Tuning a minibinder against a Lactobacillus DUF806 family protein

Target, a Lactobacillus DUF806 family protein or one domain of it: MISPPITEVYKLIAKQDYDWLDLLASGNKAPDATGKYTSILIQNADETPDGIRNNRSTLIRFRIEIQIFFKKGFSQNIYEKRQVIEDLLQDDGWILSDERPPVPDPKTQQTFMTIYFIKNYRRK

Starting minibinder, 71 residues: QNNYFHVTLKQSPAQRRALIEFLKEKIKELGESEDIDVDAILAMSEEAYNDRVSELAQKHPEAFQAYLAKN

Predicted complex (target, then binder):
Amino acid sequence: MISPPITEVYKLIAKQDYDWLDLLASGNKAPDATGKYTSILIQNADETPDGIRNNRSTLIRFRIEIQIFFKKGFSQNIYEKRQVIEDLLQDDGWILSDERPPVPDPKTQQTFMTIYFIKNYRRK
Amino acid sequence: QNNYFHVTLKQSPAQRRALIEFLKEKIKELGESEDIDVDAILAMSEEAYNDRVSELAQKHPEAFQAYLAKN
């Protein structure tokens, strides 16, 4: 039985209990709109059936999106925090597939970074 | 699409009580229905507490967002 990958990643990150991370969320909820929280949002980005045998899929390729929003006045190195998250997921077998430059959120003025990961799961 | 929603806030015990009390009052203010026993929720294990907060945030997103805006 396949667990939802975003729930698995949520639990993996939550277990670290990072001192710099105020809010962790998974699902299709919008990010926090206040800008007061350093937060991570984990979302499904894509699911692709694979490993077709006898007209049945044996694998699912998941692509997930991780956005890291840094609270206003965040004083630590944001690239270092991105690397921490990337190392954690890569150690869990996720393949880093894209990373976007930091950009400001026009509504909150938070700087945020977006990264994407891919992992294959067996159906049976 | 939100069946896998989860949220965790980094909180002290006092902040946990403040969140649950705020949600209880705000949900009532918004005219939404929820049976909240504050002491029972605060007595839960860490995992059960986070699951309950995730459920409350999913069912009552306006109340949860209002808490975040206040803090």

The site centred on the target's Leu23–Gly27 strand, flanked by a helix bearing Tyr10, an acidic loop around Asp17, and a loop spanning Asn28–Tyr37. The binder's first strand paired with the target strand, while its C-terminal end met target Lys36 and Tyr37. All structures and outcomes here are predictions, with no experimental data behind them. Each trial mutated the reference, the best binder so far.

1. With Phe5 to Glu and His6 to Leu, the predicted interaction kept about the strength of the starting reference, which stayed. Glu5 lost the ring's contact with target Lys29, but Leu6 still lay against target Tyr10 and preserved the backbone bonds to Ser26. Strand pairing uses main-chain atoms, which may explain the tolerance.

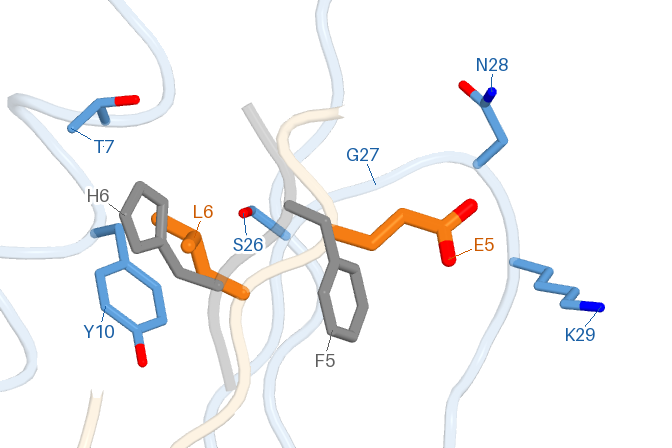
His6 to Leu and Phe5 to Glu, with old side chains gray, new ones orange, and target residues, including Tyr10, Ser26 and Lys29, blue. Dashes in these pictures mark polar contacts in a single prediction; the text counts only contacts that most of the models share.

2. Val7 to Phe and Ala69 to Ile made a far looser predicted binder. Phe7 still touched target Ala25 and added a backbone bond to target Tyr10, while Ile69 kept its bond to target Lys36. Binder Thr8 lost its packing against Tyr10, but the contacts hardly explained so large a drop.

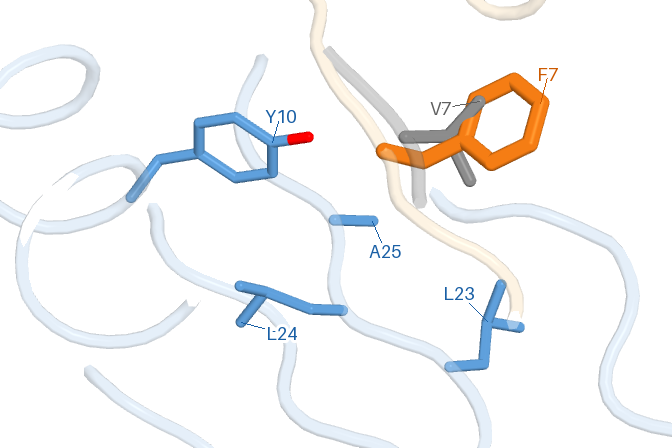
Val7 to Phe, with target Tyr10, Leu24 and Ala25.

3. Under Thr8 to Ala and Lys70 to Arg, the modelled interface became stronger, and this design became the reference. Ala8 gave up a hydrogen bond to target Tyr10 but still nestled against it. Where Lys70 had only grazed target Lys36, Arg70 hydrogen-bonded to both Lys36 and Tyr37, plausibly securing the binder's tail.

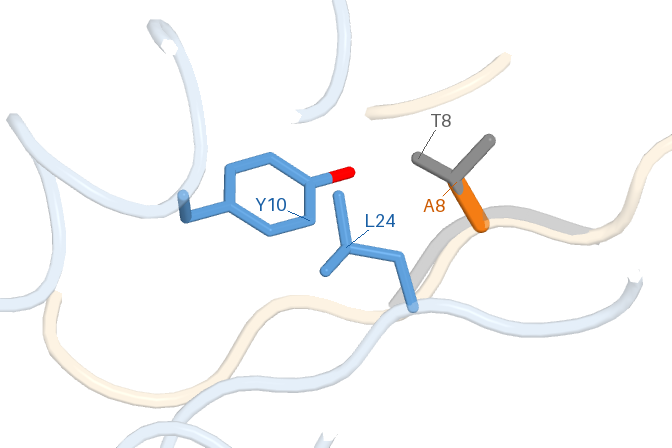
Thr8 to Ala, with target Tyr10 and Leu24.

4. Leu9 to His and Lys10 to Ser left predicted affinity far lower. His9 lost leucine's hydrophobic contact with target Leu23 and Tyr37. Short, uncharged Ser10 hydrogen-bonded to target Asp17, but the salt bridge and the backbone pairing with Asp22 were gone, and the binder shifted position.

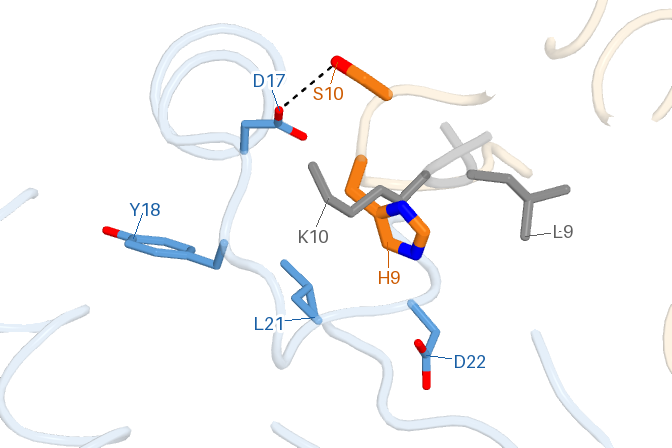
Lys10 to Ser and Leu9 to His near target Asp17 and Asp22, with the old binder laid onto the new pose.

5. With Ala8 to Ser and Leu9 to Ala, the binder ranked far below the reference in predicted binding. Ser8 traded packing against target Tyr10 for a hydrogen bond. Ala9 no longer reached target Tyr37 and only brushed Leu23, suggesting that this hydrophobic patch needed a larger side chain.

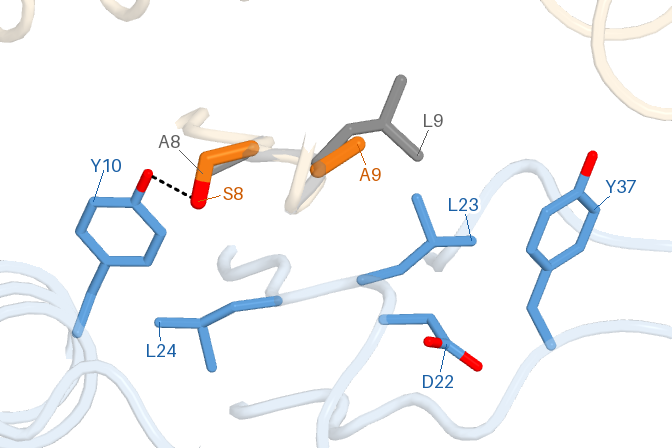
Ala8 to Ser and Leu9 to Ala, with target Tyr10, Leu23 and Tyr37.

6. With Lys10 to Tyr and Arg70 to Tyr, the computed interaction lost much of its strength. The ring at position 10 lay along target Leu21–Leu24 but could form no salt bridge with Asp17. Tyr70 lost the bonds to target Lys36 and Tyr37. Added packing apparently could not replace these polar links.

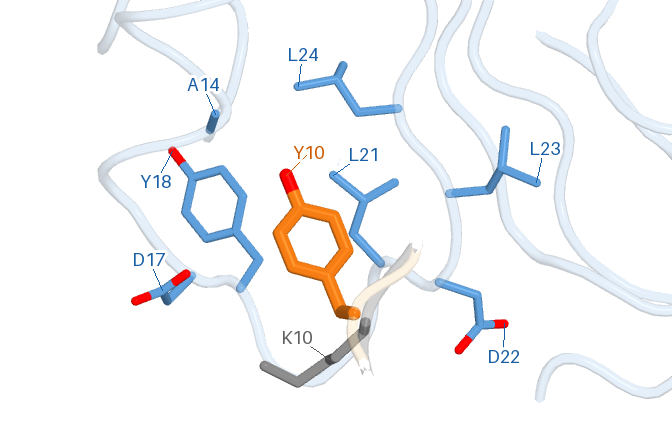
Lys10 to Tyr, with target Asp17 and Leu21–Leu24.

7. His6 to Asn and Ala8 to Thr made the binder neither tighter nor looser in the prediction, so the reference stayed. Asn6 lost contact with target Thr7 but added a hydrogen bond to Ser26, and Thr8 regained its bond to target Tyr10. With threonine back at no evident cost, Arg70 seemed the likelier source of the gain in trial 3.

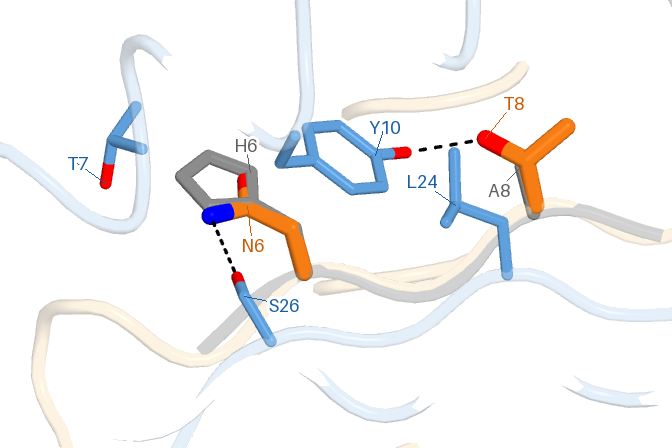
His6 to Asn and Ala8 to Thr, with target Thr7, Tyr10 and Ser26.

8. Under Phe5 to Ile and Leu9 to Ile, the modelled interface was about as strong as before, and neither was kept. Ile5 paired with target Ser26 and touched Gly27, where Phe5 had made little contact. Ile9 lost target Tyr37 but held Leu23, consistent with a need for hydrophobic bulk.

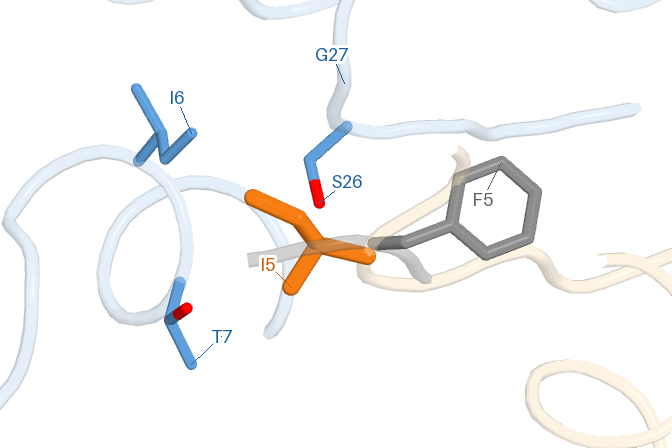
Phe5 to Ile, with target Ile6, Ser26 and Gly27.

9. Asn2 to Tyr and Lys10 to Arg left predicted affinity far higher, and both entered the reference. Asn2 had made no lasting contact, whereas Tyr2 rested against target Lys29 and Pro31, and binder Gln1 and Asn3 gained backbone bonds to target Asn28. Arg10 kept the salt bridge to target Asp17 and, with its extra donors, also bonded to the Tyr18 backbone.

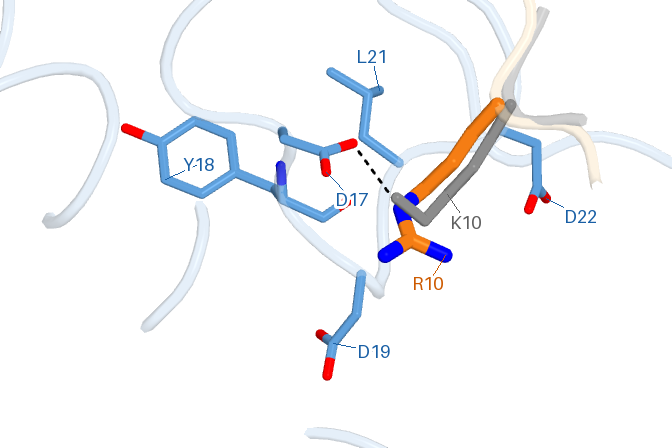
Lys10 to Arg, with target Asp17, Tyr18, Asp19 and Asp22.

10. With His6 to Asn and Leu68 to Phe, predicted binding fell far below the reference. Asn6 behaved as in trial 7, casting suspicion on Phe68, in the binder's last helix. It still touched target Leu23, Pro31 and Tyr37 but lost its backbone bond to Tyr37. The binder's N-terminus also lost contacts with target Asn28 and Lys29.

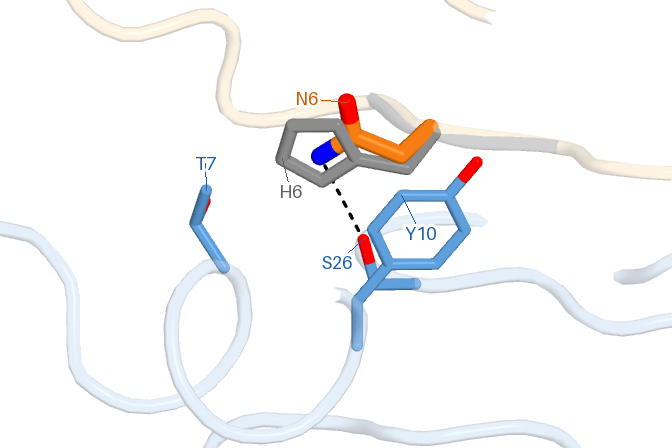
His6 to Asn, with target Thr7, Tyr10 and Ser26.

11. The variant with Tyr2 to Leu and Tyr4 to His lost much predicted strength. Both tyrosines had rested against target Pro31, whose ring suits aromatic partners. Leu2 found no lasting contact, His4 lay by target Pro4 and Ile6 instead, and the N-terminal bonds to target Asn28 disappeared.

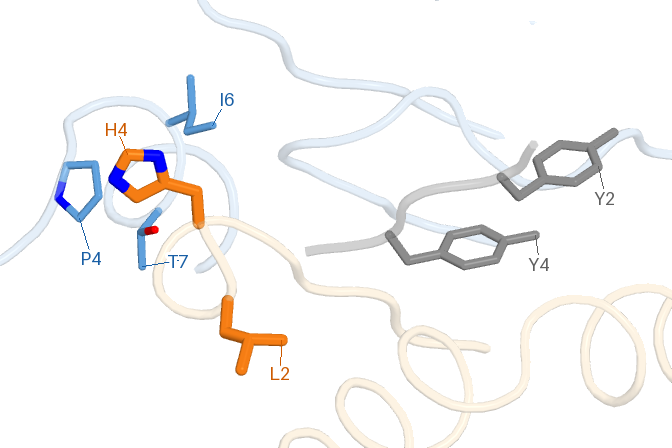
Tyr4 to His and Tyr2 to Leu, with target Pro4, Ile6 and Thr7 and the old binder laid onto the new pose.

12. Ala8 to Gln and Arg70 to Val made a looser predicted binder. Gln8 kept alanine's contacts and added a hydrogen bond to target Tyr10. Val70 lost the bonds to target Lys36 and Tyr37, the likelier cost, and the binder's N-terminal contacts thinned too.

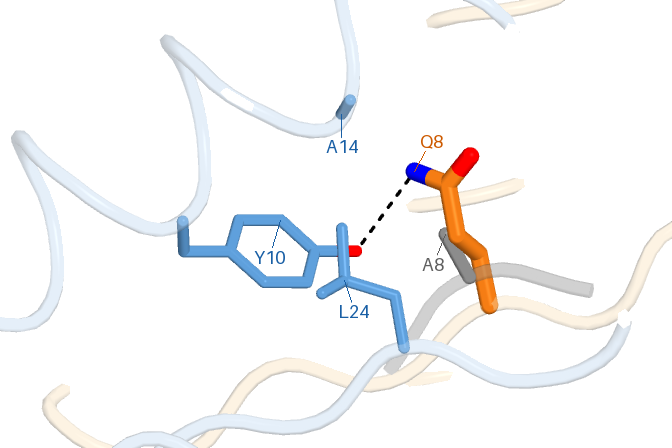
Ala8 to Gln, with target Tyr10, Ala14 and Leu24.

13. Under Tyr67 to Val and Leu68 to Val, the computed interface became far weaker. Tyr67 had only skimmed target Tyr37, and Val67 made no lasting contact. Shorter Val68 touched target Asp32 and Tyr37 but lost Leu23 and Pro31, while binder Arg70 lost its bonds. Leucine's reach probably helped seat this helix.

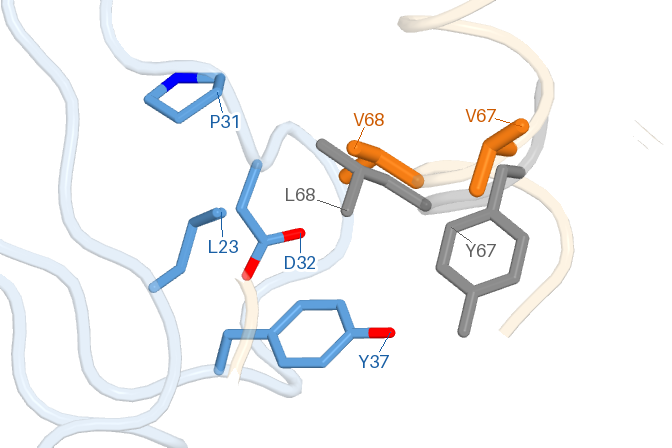
Leu68 to Val and Tyr67 to Val, with target Leu23, Pro31, Asp32 and Tyr37.

14. Arg10 to Gln and Arg70 to Leu left expected affinity far lower. Gln10 kept the bond to the target's Tyr18 backbone but had no charge to pair with Asp17. Leu70 lost the bonds to target Lys36 and Tyr37, and the N-terminus loosened, so the blame could not be assigned.

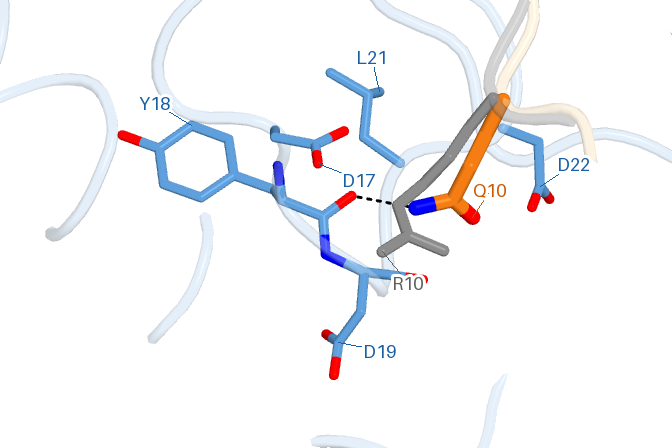
Arg10 to Gln, with target Asp17, Tyr18 and Asp22.

15. With Gln1 to Asp and Phe5 to Asn, the binder ranked below the reference in predicted binding. Asp1 lost the backbone bond to target Asn28. Asn5 still paired with target Ser26 but gave up the packing against Ile6 and Gly27 that Phe5 made in this reference.

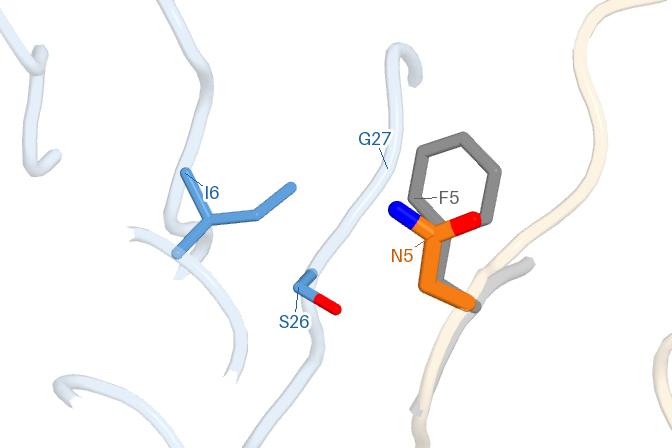
Phe5 to Asn, with target Ile6, Ser26 and Gly27.

16. With Glu47 to Gln and Arg70 to His, the modelled interaction lost considerable strength. Glu47, in the binder's third helix, had only grazed target Lys11, and Gln47 lost even that. His70 failed to reproduce arginine's bonds to target Lys36 and Tyr37, and N-terminal contacts again fell away.

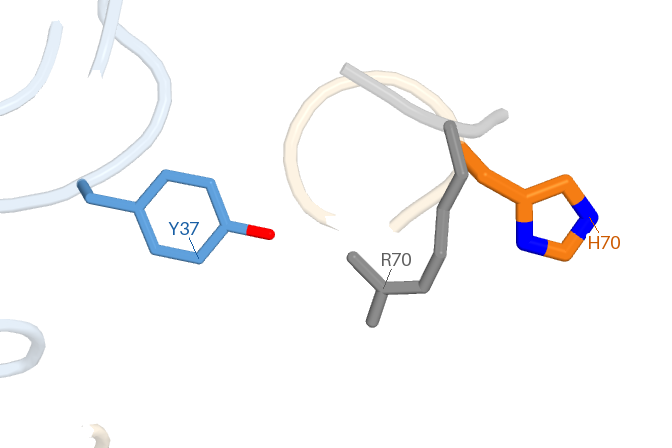
Arg70 to His, with target Tyr37.

17. Arg10 to Lys and Ile36 to Val made the binder looser in the prediction. Binder position 36 had no lasting target contact either way. Lys10 kept the salt bridge to target Asp17 but lost the Tyr18 backbone bond, suggesting that arginine offered more than charge. Some N-terminal bonds to target Asn28 also went.

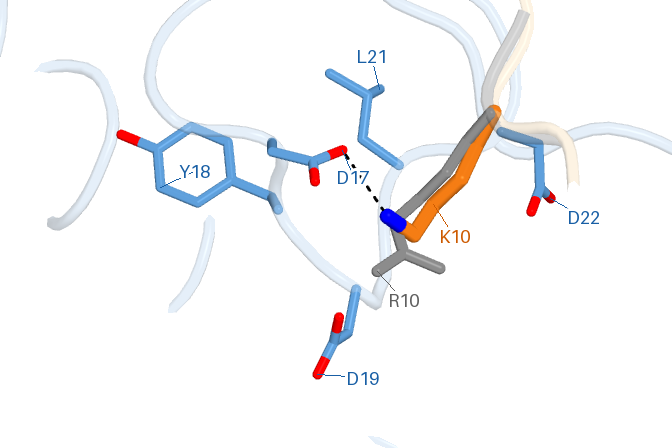
Arg10 to Lys, with target Asp17, Tyr18 and Asp22.

18. Under Phe5 to Glu and Ala18 to Gln, the predicted interface became far weaker. Binder position 18 stayed clear of the target, while Glu5 lost the packing against target Ile6 and Gly27 and the pairing with Ser26. Glutamate had been tolerated in trial 1, so perhaps the ring mattered only once the N-terminus engaged target Asn28, though Gln18 may have contributed.

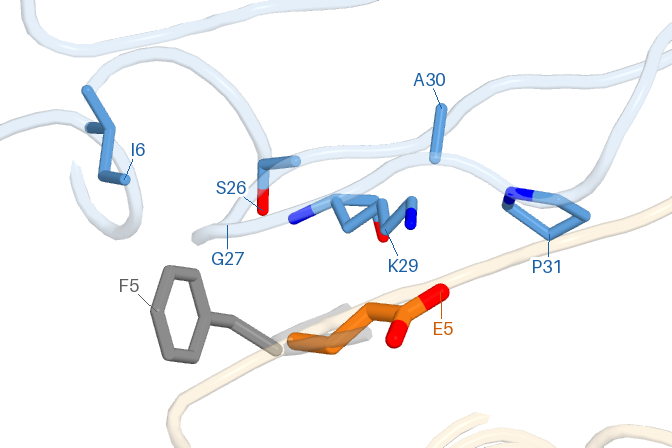
Phe5 to Glu, with target Ile6, Ser26 and Gly27.

The best design came from trial 9 and carried Asn2 to Tyr, Thr8 to Ala, Lys10 to Arg and Lys70 to Arg. It was predicted to bind far better than the start, with a confidently modelled interface.

Final minibinder: QYNYFHVALRQSPAQRRALIEFLKEKIKELGESEDIDVDAILAMSEEAYNDRVSELAQKHPEAFQAYLARN

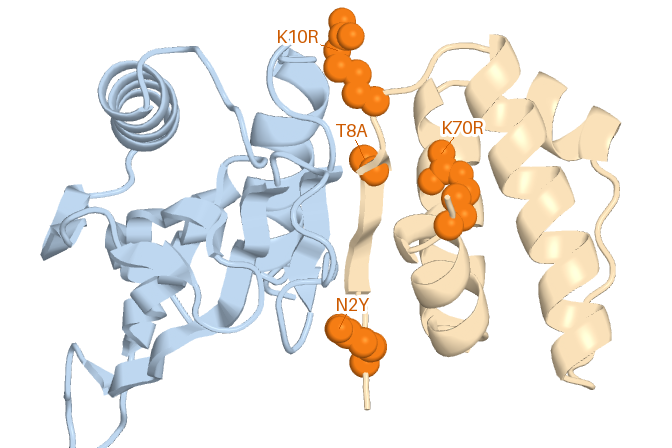
The final complex, with the target pale blue, the binder pale orange and the side chains that differ from the start as orange spheres.

The predictions favored a binder strand paired with target Leu24 and Ser26 and secured at both ends. At one end, they favored Tyr2 and Tyr4 against target Pro31, with hydrophobic Phe5 nearby. At the other, they favored leucine or isoleucine at position 9 against target Leu23, and a positive charge at position 10, preferably arginine, facing target Asp17. In the binder's tail, Leu68 suited target Leu23, Pro31 and Tyr37, and Arg70 bonded to Lys36 and Tyr37 despite the lysine's like charge. Binder positions 6 and 8 appeared more forgiving.

The predictions disfavored small or polar residues at position 9, neutral ones at 10, and replacing Tyr2, Leu68 or Arg70. Because mutations came in pairs, each single-position preference remains an inference.